Target: bacterial bleomycin resistance protein

Target sequence: MRPFLPAKDFDHSKRFYEALGFEKTLDGEVAIFNAGSGGFILQRYFHEEWAANCMMQLMVDDLAAWWEHIESLELSERFGVPPPRAPAMQPWGLLIAYVVDPAGVLWHVAQRRDGAKHDR

Starting binder sequence: SETEEVFEEFKKLAEENGMALEFDEERDTFTLFMVVDGEPADYQVTFRGLDGLKFFLKLFKKLIDYFN

Computed backbone of the complex, before any changes:
């Protein structure tokens, strides 16, 4: 089983994740999207309060490449979502870019900082 | 307590399905993620509070039914 996310408009959300470059490996009552070694399940259920309080974290090896891709897509203009936020180093040692999906789900696309080990 | 009972139910169900559920008492948050070859996968979902726990447990049960 994979982590799962709500959708306000299932077809709209599917198009959003297809544009981001996730591979859709199931498209039925739910949809399965994969990138790299894992993925998530997109559901048809939506609850405004919980969608707004749901946060997805994706760990990546090359956030700069992910950001170039995200930026090139012009997601805000295409999908009416809030503009993505460029990677910034956080106090807890992760470099994080922020992306919000059509249902209001917040994504932390995150990379561990090189040399962020405590003894350095 | 109701939180402990729901958490133990959800945690057990997640483990039966190749996932883990962790509780952060300081933040009152729950994190759900896949475990692959004994390691956490790169995808994590975080949600808050007893009401979040109940909502996501209900969704998880529906997914199990769909794939069975």
């Amino acid at each position: 089983m994979r982590p799962f996310l709500p959708a306000k408009d299932f077809d709209h959300s599917k198009r959003f994740y297809e544009a981001l470059g996730f591979e859709k490996t199931l498209d039925g009552e739910v949809a399965i999207f994969n990138a790299g070694s894992g993925g998530f399940i997109l559901q048809r259920y939506f609850h405004e309060e919980w969608a707004a309080n749901c946060m997805m974290q994706l760990m990546v090896d090359d956030l700069a490449a992910w950001w170039e891709h995200i930026e090139s897509l012009e997601l805000s203009e295409r999908f009416g979502v809030p503009p993505p936020r460029a990677p910034a180093m956080q106090p807890w040692g992760l470099l994080i870019a922020y992306v919000v999906d059509p249902a209001g789900v917040l994504w932390h696309v995150a990379q561990r900082r090189d040399g962020a080990k405590h003894d350095r | 307590s109701e939180t402990e009972e729901v958490f133990e139910e959800f945690k057990k169900l997640a483990e039966e399905n190749g996932m883990a559920l962790e509780f952060d008492e300081e933040r009152d948050t729950f994190t759900l993620f896949m475990v692959v070859d004994g390691e956490p996968a790169d995808y994590q979902v975080t949600f808050r509070g007893l009401d979040g726990l109940k909502f996501f447990l209900k969704l998880f049960k529906k997914l199990i039914d769909y794939f069975n």

All structures and outcomes here were predicted by computation and assessed at the binding interface, not measured.

## Trial 1: L63F

Against the target, the L63F variant was predicted to perform far worse than the incumbent, here the starting design. Binder L63, in helix 2, had nestled among target M1, F4, I41 and Q43, whereas the phenylalanine variant could not be placed reliably on the target. The site probably lacked room for a rigid aromatic ring.

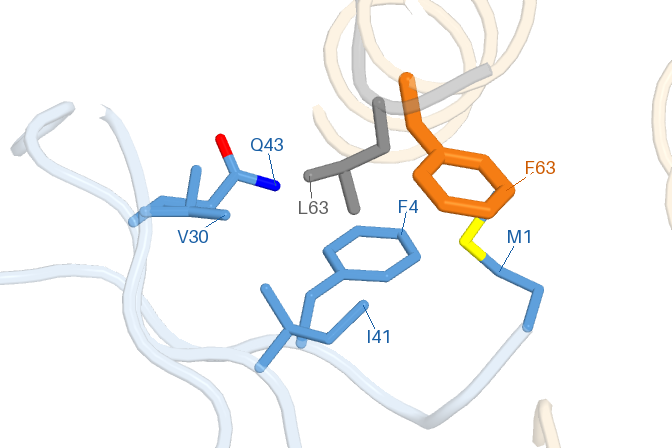
L63F laid onto the earlier design's pose, with the old side chain gray, the new one orange and target M1, F4, V30, I41 and Q43 blue. The close-ups each come from a single predicted structure, whose polar contacts are dashed; the text follows the consensus of the predictions, so the two can differ.

## Trial 2: Q44Y

With Q44Y, the binder was predicted to bind far less tightly. Binder Q44, in strand 3, had formed a backbone-to-backbone hydrogen bond with target Q57. Tyrosine could in principle make the same bond, yet no dependable binding mode emerged, perhaps because its bulk interfered with strand pairing.

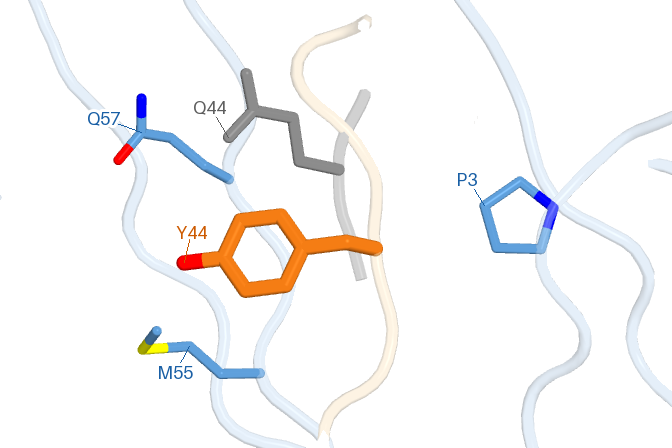
Q44Y with target P3, M55 and Q57.

## Trial 3: Q44D

Q44D raised predicted affinity far above the incumbent's. Aspartate kept the backbone bond to target Q57, while binder M34 lost its packing against target R2, and binder D42 its packing against target M59. These contacts did not explain the gain, though a shorter, negatively charged side chain may have suited the surroundings. This variant became the incumbent.

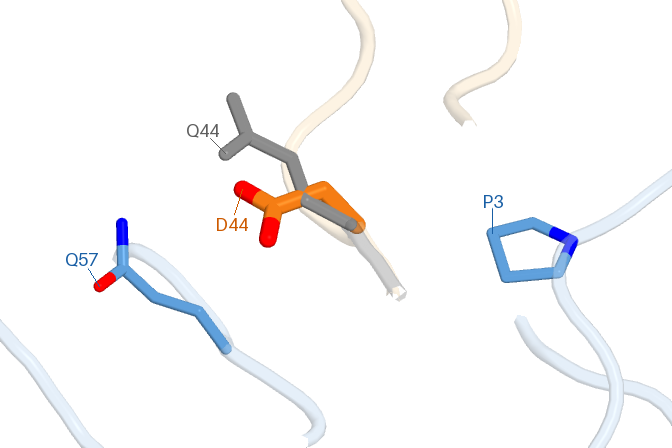
Q44D with target P3 and Q57.

## Trial 4: F67M

The F67M variant performed far worse than the incumbent in the predictions. Near the end of helix 2, binder F67 had covered a hydrophobic patch formed by target M1, L26, V30, I32 and I41. With methionine, the binder's placement became uncertain. Since methionine is also nonpolar, the patch probably needed the breadth and rigidity of the ring.

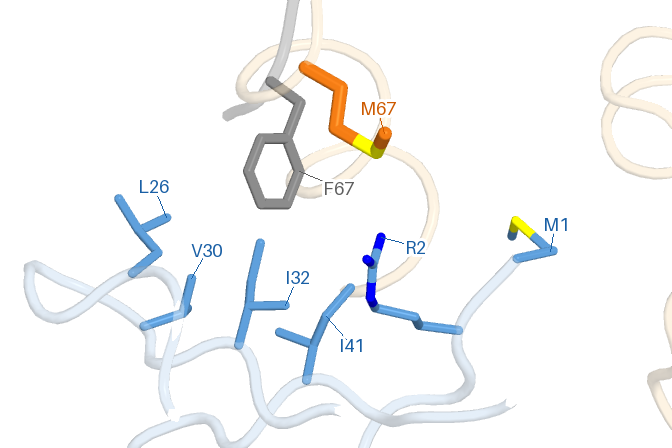
F67M with target M1, R2, L26, V30, I32 and I41.

## Trial 5: L59Q

With L59Q, the binder was expected to hold the target more tightly. In the incumbent, L59 of helix 2 had rested against target F4 and W50. Glutamine kept the F4 contact and traded W50 for target Y45, which it both packed against and hydrogen-bonded to. A polar tip may have suited a site beside a tyrosine hydroxyl. The mutation was carried forward with Q44D.

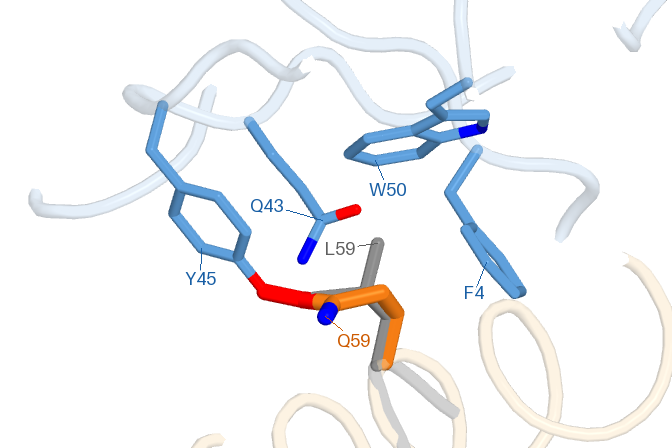
L59Q with target F4, Q43, Y45 and W50.

## Trial 6: F56Q

F56Q left computed affinity about level with the incumbent's. Binder F56, in helix 2, had contacted target F4, W50 and C54, and glutamine retained F4 and W50. Elsewhere, binder N17 and F47 gained contact with target M1 and N53, respectively, while binder V45 lost target M56. The ring seemed dispensable, but the incumbent kept F56.

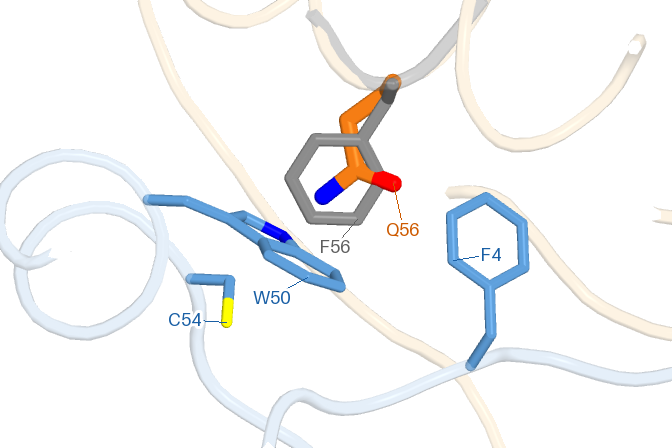
F56Q with target F4, W50 and C54.

## Trial 7: Y43R

Against the target, the Y43R variant was predicted to fare far worse than the incumbent. Binder Y43, in strand 3, had filled a site lined by target F22, A35, S37, G38, G39, F40, M56, L58 and W107, and had hydrogen-bonded to the A35 backbone. Arginine gave no trustworthy complex, plausibly because burying a charge in this largely nonpolar pocket was costly.

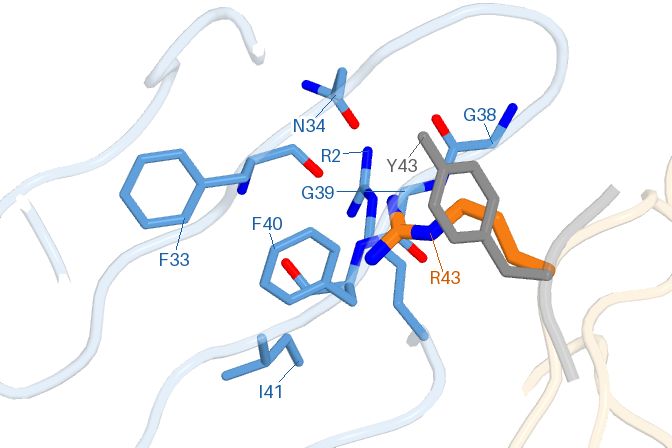
Y43R laid onto the earlier design's pose, with target R2, F33, N34, G38, G39, F40 and I41.

## Trial 8: M19Y

With M19Y, modelled binding was far weaker. Binder M19, in strand 1, had lain along M1, R2 and P3 at the target's N-terminus. The tyrosine variant had no well-defined position on the target, suggesting that a stiff ring could not follow this segment as flexible methionine had.

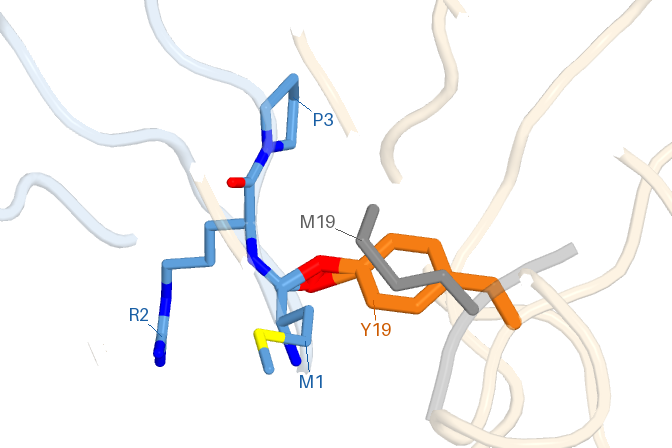
M19Y with target M1, R2 and P3.

## Trial 9: D44V

D44V sharply lowered predicted affinity relative to the incumbent. Binder D44 had paired through its backbone with target Q57, but valine left the complex uncertain, although it generally favors strands. Alongside the glutamine and tyrosine results, this suggested that compactness was not enough and that polarity, especially negative charge, mattered here.

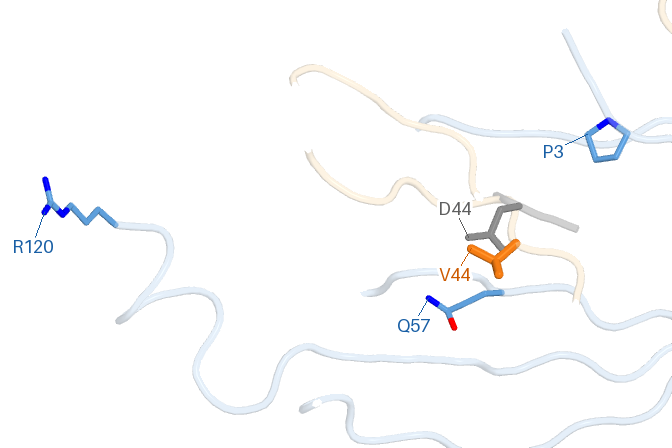
D44V with target P3, Q57 and R120.

## Trial 10: M19A

The M19A variant was computed to perform far worse than the incumbent. Alanine removed most of the side chain that had reached target M1, R2 and P3, and no reliable arrangement was found. Taken with M19Y, this implied that binder position 19 needed both reach and flexibility.

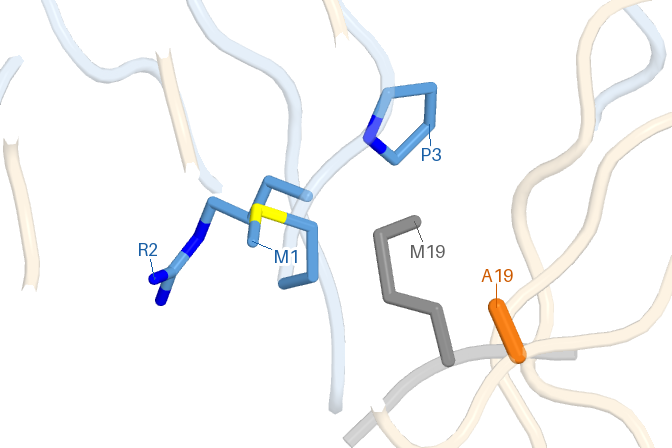
M19A with target M1, R2 and P3.

## Trial 11: Y43I

With Y43I, the binder was predicted to bind more tightly. Isoleucine stayed against target G38, G39, F40, L58 and W107, but gave up F22, A35, S37 and M56, including the hydrogen bond to A35. Binder N17 and M34 gained packing against target M1 and R2, respectively, while binder F67 lost M1. The backbone of binder D42 switched its hydrogen bond from the backbone of target S37 to its side chain.

Isoleucine is nonpolar, unlike arginine, and its branched shape favors strands, so it may have fitted the pocket more comfortably than tyrosine despite touching less of it. Y43I joined Q44D and L59Q in the incumbent.

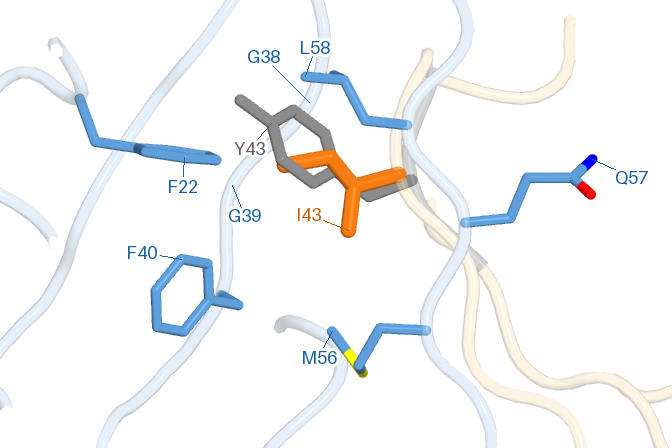
Y43I with target F22, G38, G39, F40, M56, Q57 and L58.

## Trial 12: R48Q

R48Q roughly matched the incumbent in predicted affinity. Binder R48, in strand 3, had hydrogen-bonded through its backbone to target N53, which glutamine only grazed. Neither that bond nor the positive charge seemed to contribute much, and R48 stayed.

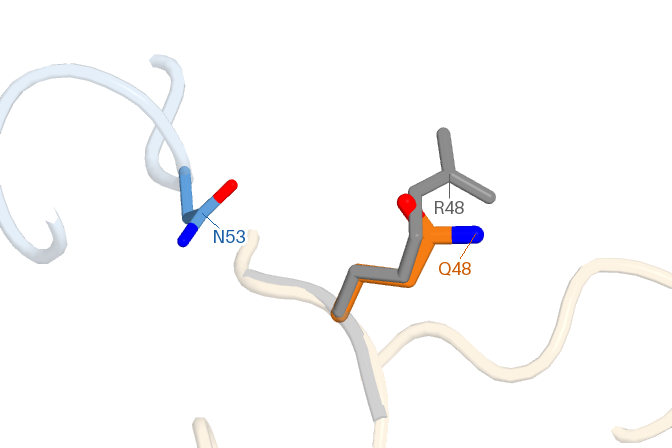
R48Q with target N53.

## Trial 13: K62I

Against the target, the K62I variant was predicted to perform on par with the incumbent. Binder K62, in helix 2, had touched target Y45 in the starting design but had no consistent target contact by this stage. Isoleucine made none either, which probably explained the neutral result. It was not adopted.

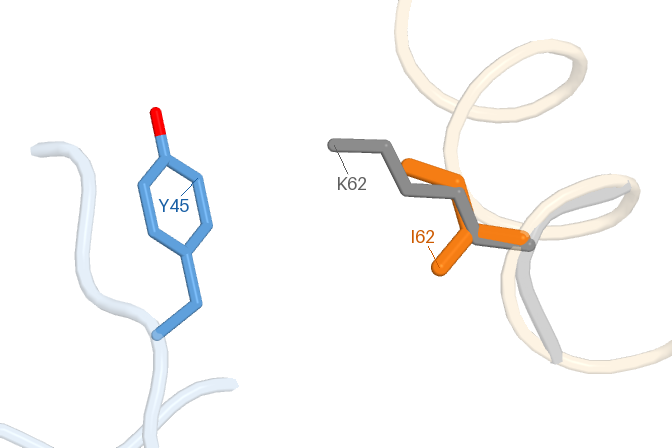
K62I with target Y45.

## Trial 14: N17Y

With N17Y, the binder was expected to bind about as tightly as before. Asparagine and tyrosine at this helix 1 position both leaned against target M1, and the larger ring found no additional partner. The incumbent retained N17.

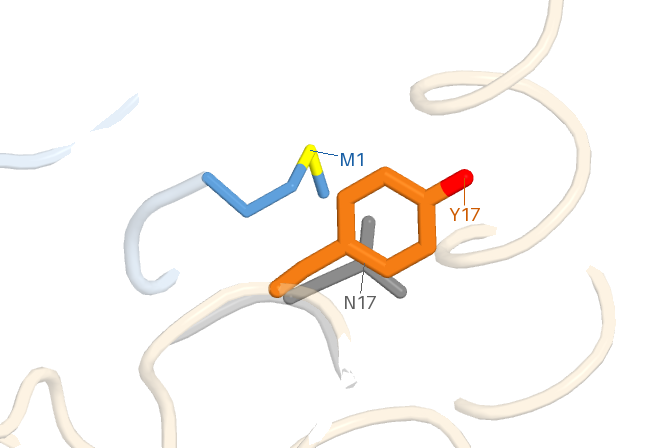
N17Y with target M1.

## Trial 15: D42N

D42N left modelled affinity essentially unchanged. Binder D42, in the loop before strand 3, had packed against and hydrogen-bonded to target S37 and M59. Asparagine preserved the bonds made by its own backbone and the M59 packing, but its side chain left S37 to bond with the backbones of target A35, G38 and M59. Binder A41 and F67 picked up target S37 and M1, respectively, while binder I43 lost target F40. The changes apparently balanced out, and D42 stayed.

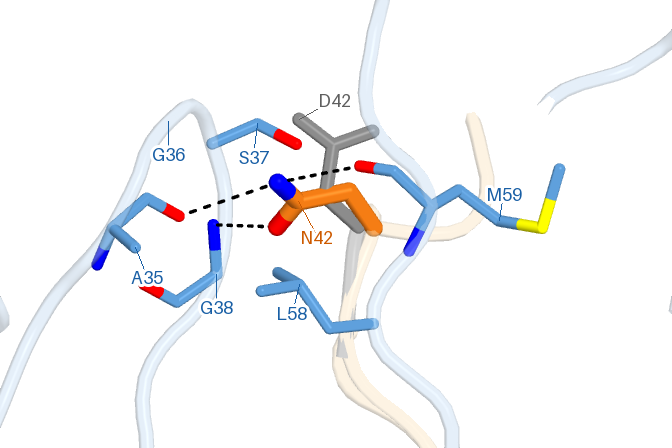
D42N with target A35, G36, S37, G38, L58 and M59.

## Trial 16: R48K

The R48K variant performed about as well as the incumbent in the predictions. Lysine preserved both the positive charge and the backbone hydrogen bond to target N53. As with glutamine, side-chain identity seemed to matter little here, and the mutation was not kept.

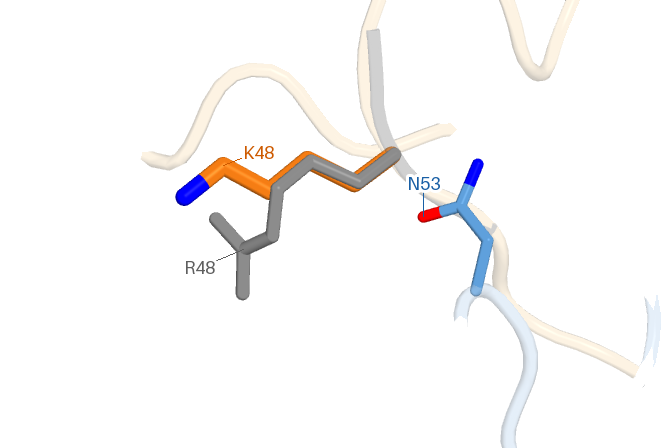
R48K with target N53.

## Trial 17: G52L

With G52L, computed binding was about as tight as the incumbent's. Binder G52, in helix 2, had only brushed target N53, whereas leucine packed against it. However, binder I43 lost target F40 and binder F56 lost target C54, which may have offset the added contact. G52 was retained.

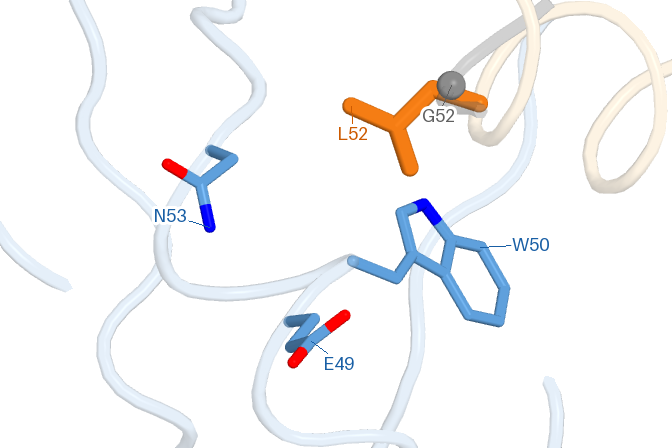
G52L with target E49, W50 and N53.

## Final design

The best design overall combined Y43I, Q44D and L59Q, and was predicted to bind far better than the starting design, with a confidently modelled interface.

Final binder sequence: SETEEVFEEFKKLAEENGMALEFDEERDTFTLFMVVDGEPADIDVTFRGLDGLKFFLKQFKKLIDYFN

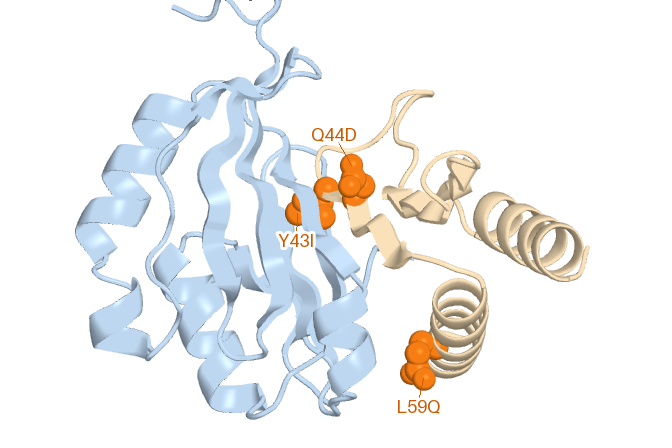
The whole final complex, with the target pale blue, the binder pale orange and the side chains changed by Y43I, Q44D and L59Q as orange spheres.

## What the target wanted from a binder

The predictions favored backbone pairing of binder positions 42, 44 and 46 with target M59, Q57 and M55. Along this stretch, position 43 did best with a branched, nonpolar isoleucine facing target F40, L58 and W107, and position 44 with a short, acidic aspartate.

They also favored closely fitted hydrophobic side chains on the binder: flexible M19 along the target's N-terminus, aliphatic L63 against target M1, F4 and I41, and aromatic F67 over target L26, V30, I32 and I41. Glutamine was preferred to leucine at binder position 59, although its hydrogen bond to target Y45 was absent from the final model, leaving the reason uncertain. The mutations tried at binder positions 17, 42, 48, 52, 56 and 62 made little difference.

The binder changes to avoid, according to the predictions, were arginine at 43, tyrosine or valine at 44, a bulky ring at 19 or 63, shortening to alanine at 19, and replacing the ring at 67 with methionine.